Shaping a Minibinder to an HTH LytTR-Type Domain

A leucine near the C-terminus of the target offers its greasy side chain to an approaching helix, with other nonpolar residues and the open edge of a strand close by. The target is an HTH LytTR-type domain-containing protein from Allomuricauda, possibly just one domain of it, and the binder has 76 residues. All structures and changes in binding described here are predictions, not measurements.

Target sequence: MTANNNIIVIPEGNRRHFFKSNEIDWIQADKYYVNVYSKKGRTLLRITLKKLMEILPSNFIRTNRSTLVNVNSIRMITKNKVNSTITLNNDMEISISNNYCKDLEELLFV

Starting binder: HHILPFNPLFIRALNILLEARRLARNVRRAGGLTPDLRRELRRIRRMTEDDAANPDNDDDTKRSIAATFRILDALE

Predicted starting complex, target first:
């Protein structure tokens, strides 16, 4: 692990937003913004998903083109014939898109 | 209809696998194993060996650990 893995610093213009690494549960991009869902609640940030993926530690996985999930917040994954669903520790359910299902299967069900 | 519960041993193994995947991307970008990347590879291998020694690993955890070893072996 690298130094300062406990703190995630997300830039937004001339501001810096600080999160503990285990505080963020999942992230959803919407147009020009991302919603960061954490223990603080929902934080709306003007940053690209691409830039955010460069900043986030490796435990964030992409479940579709607009969604990242912290694997440490996952309670279970249910695979069915059509789709797979991630259930988080807070009981939020996130669907995995077909395009990402194969990549996640190779990661999770090797 | 598979359910994959995220128990603590599987979560730890999965986190290490994700670090190994990032290491592989970094090695590719660098064009090889720099001294810093080789140190990181050794660190990840030691953690993976420690996880592999746990007799309580279920099948999902064992598969995750094996995937990590495959990545590390391919880089050396």

That leucine is target Leu107. The binder's first helix lies across it and neighboring Val71, while the binder's N-terminal strand pairs with the target strand running from Arg75 to Lys79. Each round mutates the reference, the best design so far, and is judged against it.

Round 1 introduces F10Y/L14H/R22Y, which as a set appears to disfavor binding strongly. In the reference, binder Leu14 rests on target Val71, Leu107 and Leu108, Phe10 grazes Leu108, and Arg22 hydrogen-bonds to the Leu56 backbone while lying against Pro57 and Ser58. The variant has no reliable pose. A polar histidine on a nonpolar patch and the loss of arginine's hydrogen bond are both plausible causes.

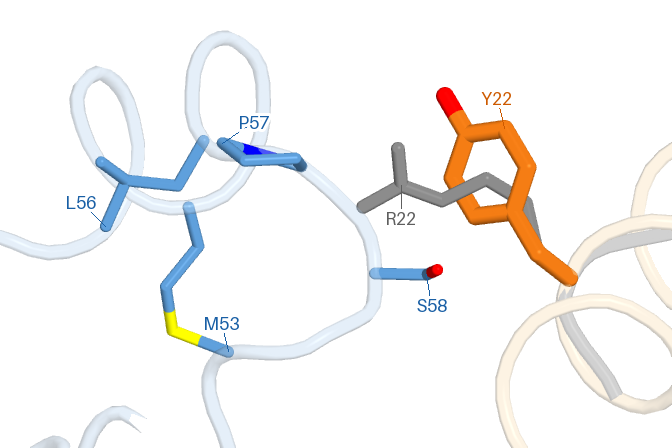
R22Y near target Met53, Leu56, Pro57 and Ser58, with the variant overlaid on the earlier pose, the old side chain gray, the new one orange and target residues blue. Here and below, any dashes link polar atoms that lie close in one sampled model; the description keeps to bonds found in a majority of the models.

Round 2 compares F6W with the reference, and predicted binding is worse. Binder Phe6, in the loop after the strand, nestles against target Ile74 and Ile77. Tryptophan keeps the backbone hydrogen bond to Arg75 but loses both side-chain contacts, and new packing of binder Leu4 on Ile77 does not compensate. The double ring is probably too large for the space.

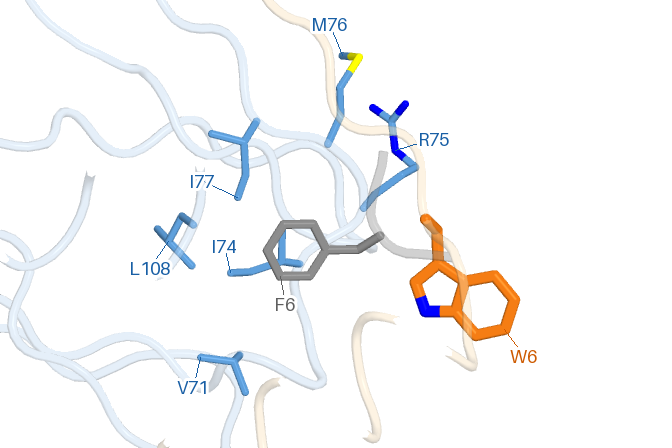
F6W among target Val71, Ile74, Arg75, Ile77 and Leu108.

In round 3, the consequence of L4V/F6D/R43A is greatly weakened binding in the model. Binder Leu4 normally pairs its backbone with target Ile77 and covers Leu108 and Phe109. Neither Val4 nor Asp6 holds a steady contact, and the binder adopts a different pose. Position 43 is off the interface before and after, so the likelier cause is a shortened side chain and a new charge along the nonpolar strand edge.

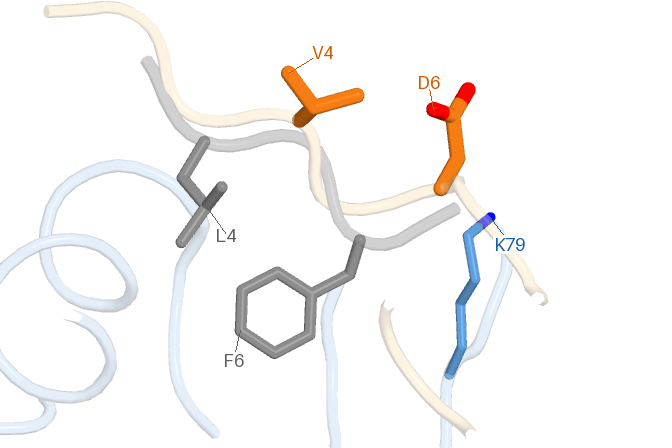
F6D and L4V near target Lys79, with the old binder overlaid on the new pose.

With the F10H/L14F/E19M of round 4, the binder is expected to fall far below the reference. His10 and Phe14 both touch target Leu107, but position 14 gives up Val71 and Leu108, and position 19 loses its light touch on Ser58. The pose shifts, breaking the hydrogen bonds from binder Phe6 to Arg75 and from binder Asn15 to Asn72. Although binder Ile11 now reaches Ile61 and Val71, the larger ring at 14 may be pushing the helix out of place.

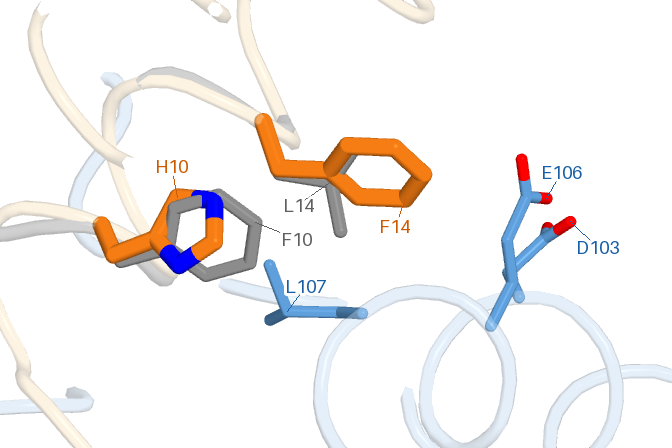
L14F and F10H near target Asp103, Glu106 and Leu107, with the old binder overlaid on the new pose.

The takeaway for R21V, in round 5, is that predicted binding deteriorates sharply. Binder Arg21 lies against target Leu107, and with valine the complex cannot be placed with confidence. Arginine's long hydrocarbon stem can cover a leucine while its charge stays in water. Valine probably lacks the reach, and it is also a poorer helix former.

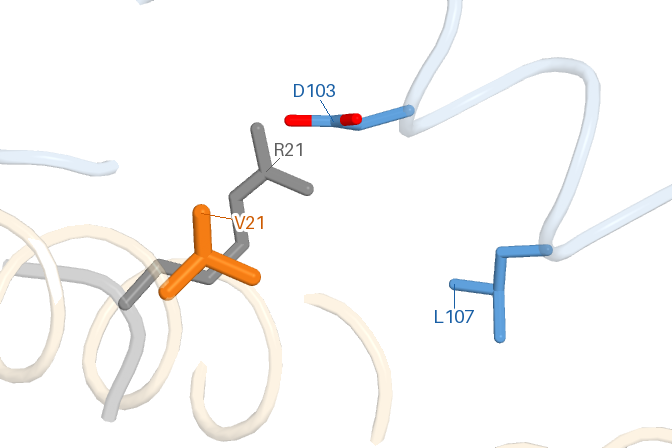
R21V beside target Asp103 and Leu107.

Round 6 brings L4Y/N15Y/E19L/R70D, a combination that appears highly unfavorable for binding and yields no trustworthy pose. Tyrosines replace binder Leu4, which covers target Leu108 and Phe109, and Asn15, which hydrogen-bonds to Asn72. Glu19 only brushes the target and Arg70 has no steady contact, so crowding by the new rings is a reasonable but untested explanation.

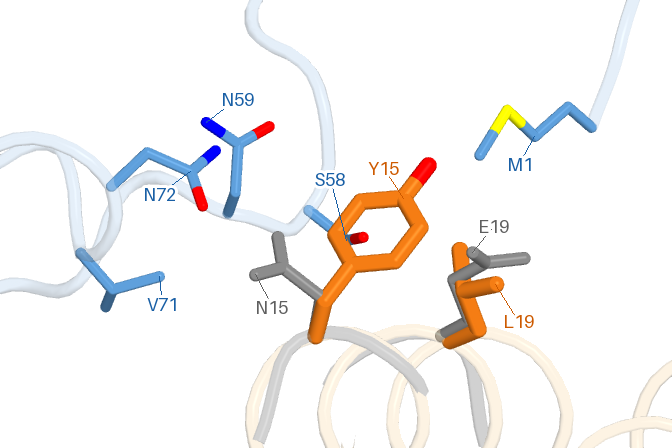
N15Y and E19L near target Met1, Ser58, Asn59, Val71 and Asn72, overlaid on the earlier pose.

Round 7 sets F6Y/N15Q/R22E against the reference, and the prediction is far worse, with no settled pose. Tyrosine adds a hydroxyl to the ring that meets target Ile74 and Ile77, and glutamine lengthens the partner of Asn72. Glutamate cannot donate the hydrogen bond that Arg22 gives to the Leu56 backbone. Any of these changes could be responsible.

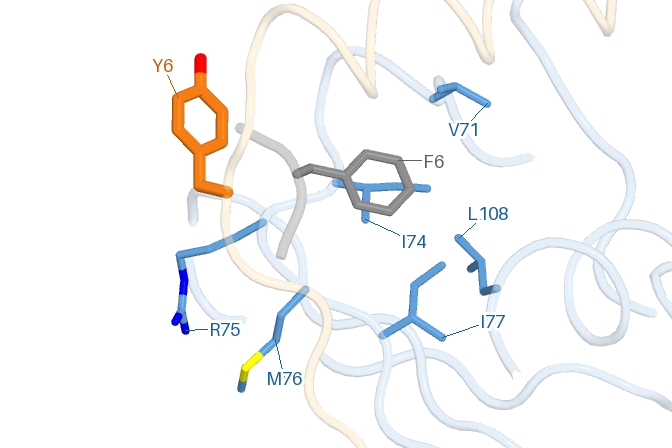
F6Y among target Val71, Ile74, Arg75, Ile77 and Leu108.

For L18F, in round 8, the computed consequence is much weaker binding. Binder Leu18 sits in the middle of the helix face, surrounded by target Ser58, Asn59, Ile61, Val71 and Leu107. Phenylalanine preserves the nonpolar character, yet the model finds no dependable pose, suggesting a hollow too tight for a rigid ring.

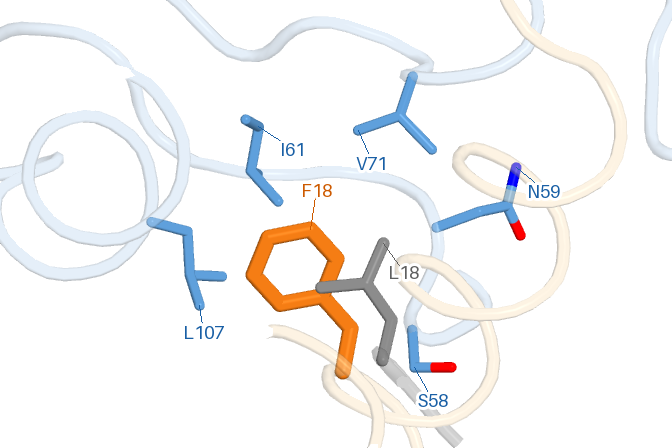
L18F among target Ser58, Asn59, Ile61, Val71 and Leu107.

Carrying L18E in round 9, the binder is predicted to trail the reference badly. Its position on the target is again uncertain. Glutamate is near leucine in size, but would bring a charge against target Ile61, Val71 and Leu107. Together, the two substitutions imply that this hollow selects for both shape and hydrophobicity.

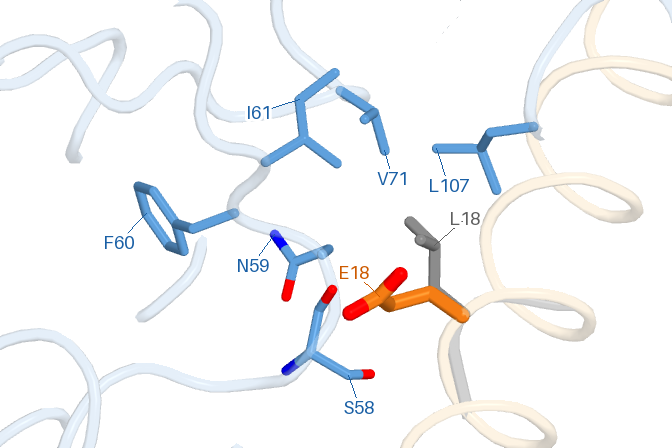
L18E among target Ser58, Asn59, Ile61, Val71 and Leu107, overlaid on the earlier pose.

In round 10, the verdict on P5E/L14G/R21K is a steep decline in modelled binding, without a credible pose. Binder Pro5 only skims target Arg75 and Met76, and lysine retains much of the stem that Arg21 lays on Leu107. Glycine is the main suspect, since it removes the side chain covering Val71, Leu107 and Leu108 and tends to loosen helices.

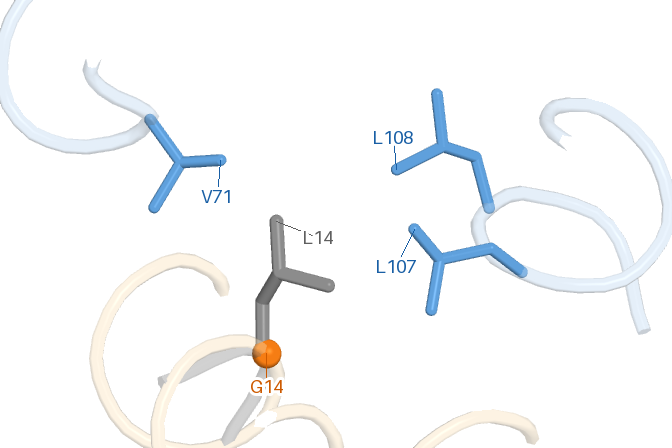
L14G near target Val71, Leu107 and Leu108, overlaid on the earlier pose.

Round 11 tests R63K, which taken on its own appears to disfavor binding. Arg63, on the binder's third helix, leans on the target's terminal Val110, whereas lysine merely grazes Phe109 and Val110. The charge is unchanged, so the difference probably lies in arginine's reach and broad, flat tip.

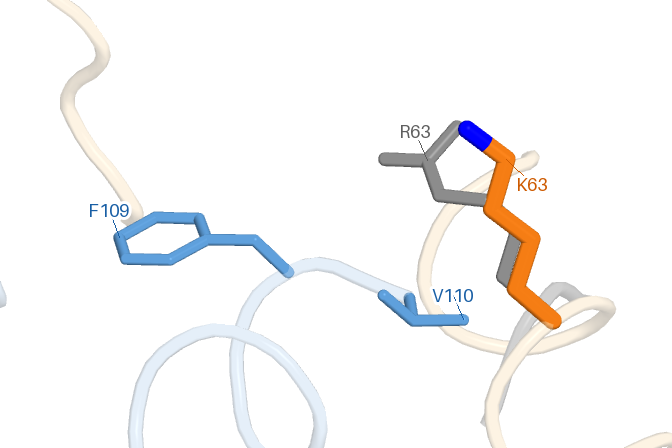
R63K beside target Phe109 and Val110.

Round 12 weighs R12M against the reference, and predicted binding is far better. Arg12, on the first helix, has no steady target contact, but methionine settles against target Met1, and binder Phe6 adds packing on Arg75. A flexible nonpolar side chain plausibly suits another methionine, though these modest gains may not explain so large an effect. R12M is carried forward.

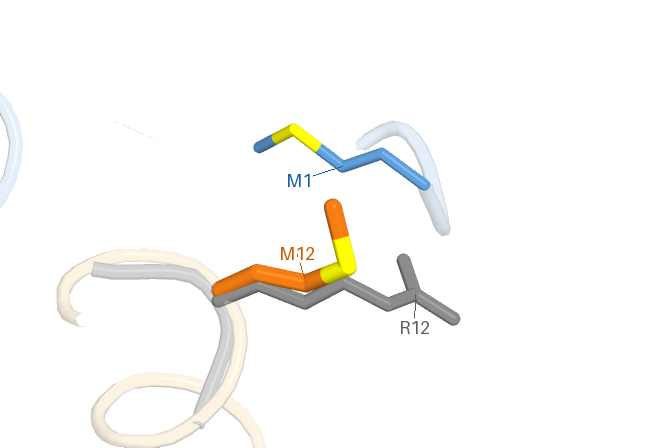
R12M beside target Met1.

The expected consequence of M47F, in round 13, is severely weakened binding. Met47, on the binder's second helix, makes no steady contact with the target, yet the variant has no convincing pose. The interface contacts do not explain this; the ring may disturb the binder's own packing.

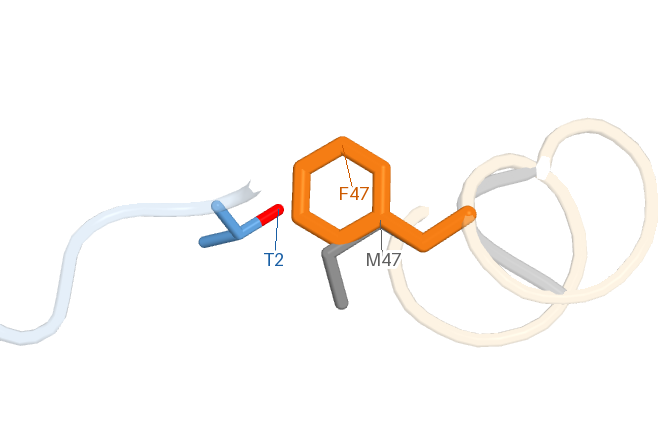
M47F near target Thr2, overlaid on the earlier pose.

When P5W/F6R/L18M/R22Q is included in round 14, the binder is expected to underperform the reference by a wide margin. No clear pose emerges. Besides enlarging the lightly engaged position 5, the set puts a charge where Phe6 meets target Ile74 and Ile77, reshapes the side chain facing Ile61 and Val71, and shortens the one reaching Leu56. Their separate costs are unknown.

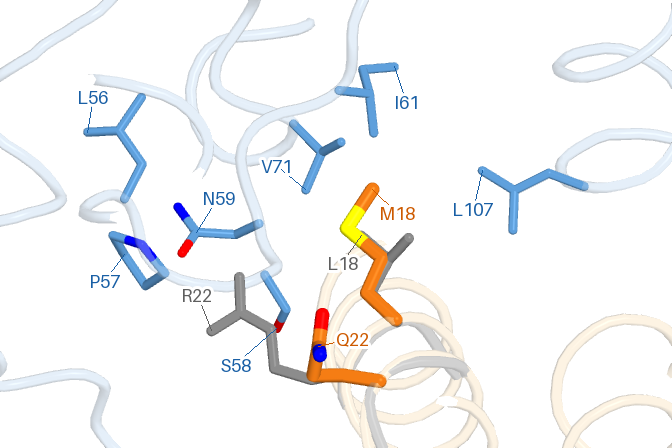
L18M and R22Q near target Leu56, Pro57, Ser58, Ile61 and Val71, overlaid on the earlier pose.

For round 15 and R21E/R22Q/R70K, the takeaway is that computed binding drops heavily, leaving the pose unresolved. Binder Arg70 has no steady contact, but Arg21 covers target Leu107 and Arg22 spans Leu56 to Ser58. Both replacements there are shorter, and glutamate also reverses the charge near target Asp103, so lost reach and repulsion may both contribute.

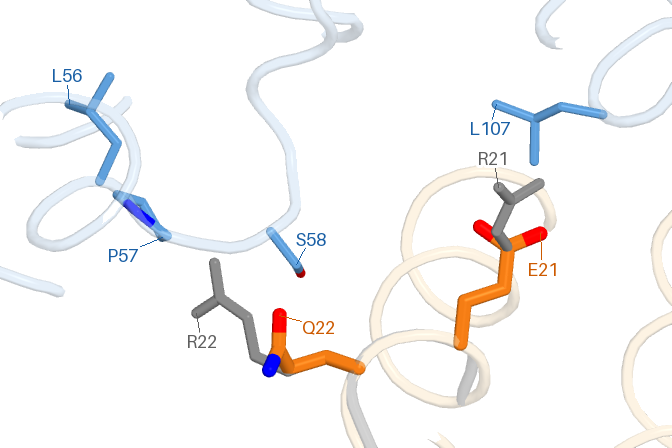
R22Q and R21E near target Leu56, Pro57, Ser58 and Leu107, overlaid on the earlier pose.

Round 16 introduces L4I/P5K/L17W, which taken together appears to favor binding. Ile4 keeps leucine's backbone pairing and its packing on target Leu108 and Phe109, and Lys5 is as peripheral as proline. The clearest change is at binder position 17, where leucine touches only Leu107 but tryptophan spreads over Asp103, Leu104 and Leu107. Binder His2, Phe10 and Arg21 gain packing on Phe109, Leu108 and Asp103 respectively, while Leu14 and Leu18 give up some of theirs. The broad ring may drive the gain, but it is not tested alone. All three mutations are carried forward.

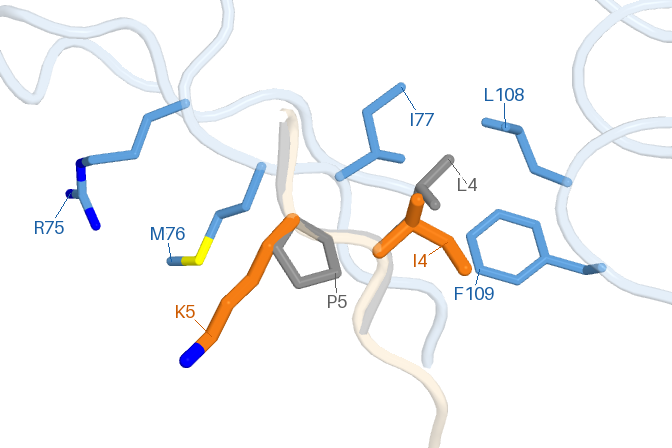
L4I and P5K near target Arg75, Met76, Ile77, Leu108 and Phe109.

Round 17 compares N15I/L18V/E19L with this reference, and the modelled result is far worse, with no well-defined pose. Isoleucine cannot make the side-chain hydrogen bond to target Asn72, valine probably underfills the hollow by Ser58, Ile61 and Val71, and Leu19 replaces a marginal contact. Two new beta-branched residues may also strain the helix.

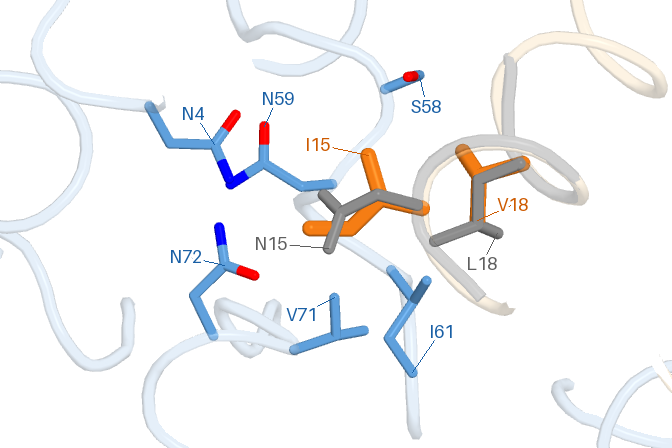
N15I and L18V near target Ser58, Asn59, Ile61, Val71 and Asn72, overlaid on the earlier pose.

In round 18, H1L/L14Y/E19D/R43L has the predicted consequence of greatly weakened binding, and no pose is assigned with confidence. Binder His1, Glu19 and Arg43 touch the target only lightly, whereas Leu14 sits on Val71. Tyrosine may be too bulky there, consistent with the earlier sets containing histidine or phenylalanine at this position.

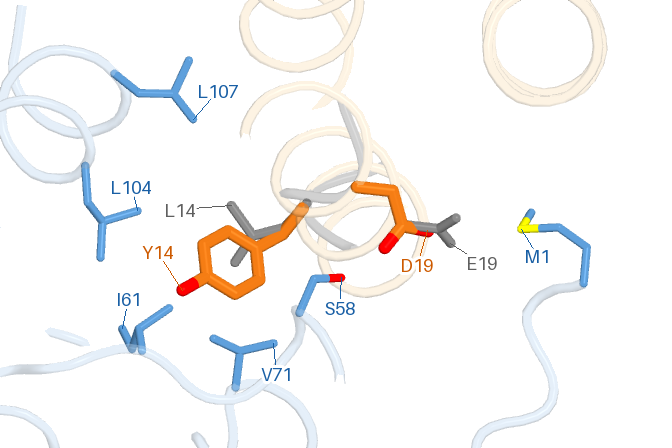
L14Y and E19D near target Met1, Ser58, Val71, Leu104 and Leu107, overlaid on the earlier pose.

With K5P/L14I/N26D/S64M in round 19, the binder is predicted to outbind the reference. Ile14 retains target Val71 and adds Leu104. On the third helix, Ser64 touches only Leu107, while methionine reaches Leu104 too. The restored Pro5 stays peripheral, and position 26 has no steady contact before or after. Elsewhere, binder Arg29 forms a salt bridge with Glu54, Ala67 meets Leu107 and Leu18 regains Asn59, although Ile11 and Arg21 lose packing on Asn72 and Asp103. Fuller coverage of the target leucines is a plausible cause, but no single mutation can be credited. The set is kept.

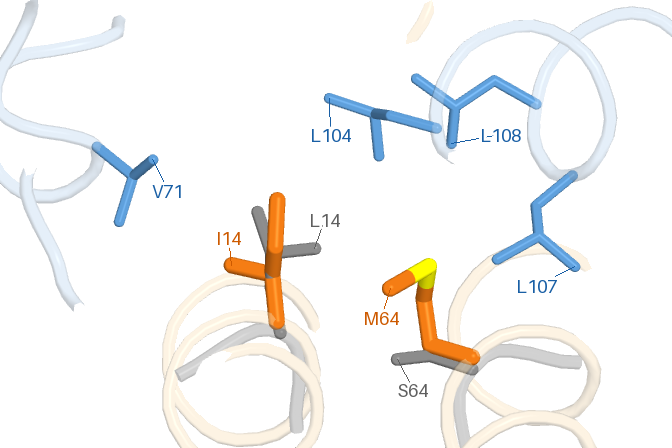
L14I and S64M near target Val71, Leu104, Leu107 and Leu108.

This design is the best overall. It differs from the start by L4I/R12M/L14I/L17W/N26D/S64M, and has a confidently modelled interface and far better predicted binding.

Final binder: HHIIPFNPLFIMAINIWLEARRLARDVRRAGGLTPDLRRELRRIRRMTEDDAANPDNDDDTKRMIAATFRILDALE

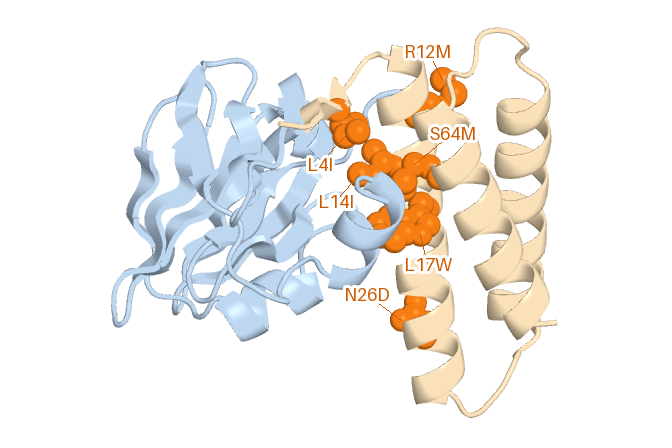
The final complex, with the target pale blue, the binder pale orange and side chains that differ from the start as orange spheres.

The predictions favor a binder that pairs its backbone with target Arg75, Ile77 and Lys79 and covers the neighboring nonpolar surface with closely fitted side chains. That means leucine or isoleucine at binder positions 4 and 14, phenylalanine at 6 against Ile74 and Ile77, and leucine at 18 against Ile61 and Val71. Larger nonpolar residues find room around target Leu104 and Leu107, as Trp17 and Met64 suggest, though both arrive with other mutations. Met12 gives the only gain traced to a single change.

Around this core, the predictions favor Asn15 facing target Asn72 and long arginines on the binder: Arg21 in a salt bridge with Asp103, Arg22 at the Leu56 backbone, Arg29 opposite Glu54, and Arg63 on Val110 and the Leu107 backbone. They argue against tryptophan at 6, a ring or an acid at 18, valine at 21, lysine at 63 and phenylalanine at 47, and, less directly, against rings or glycine at 14 and replacements for Arg22.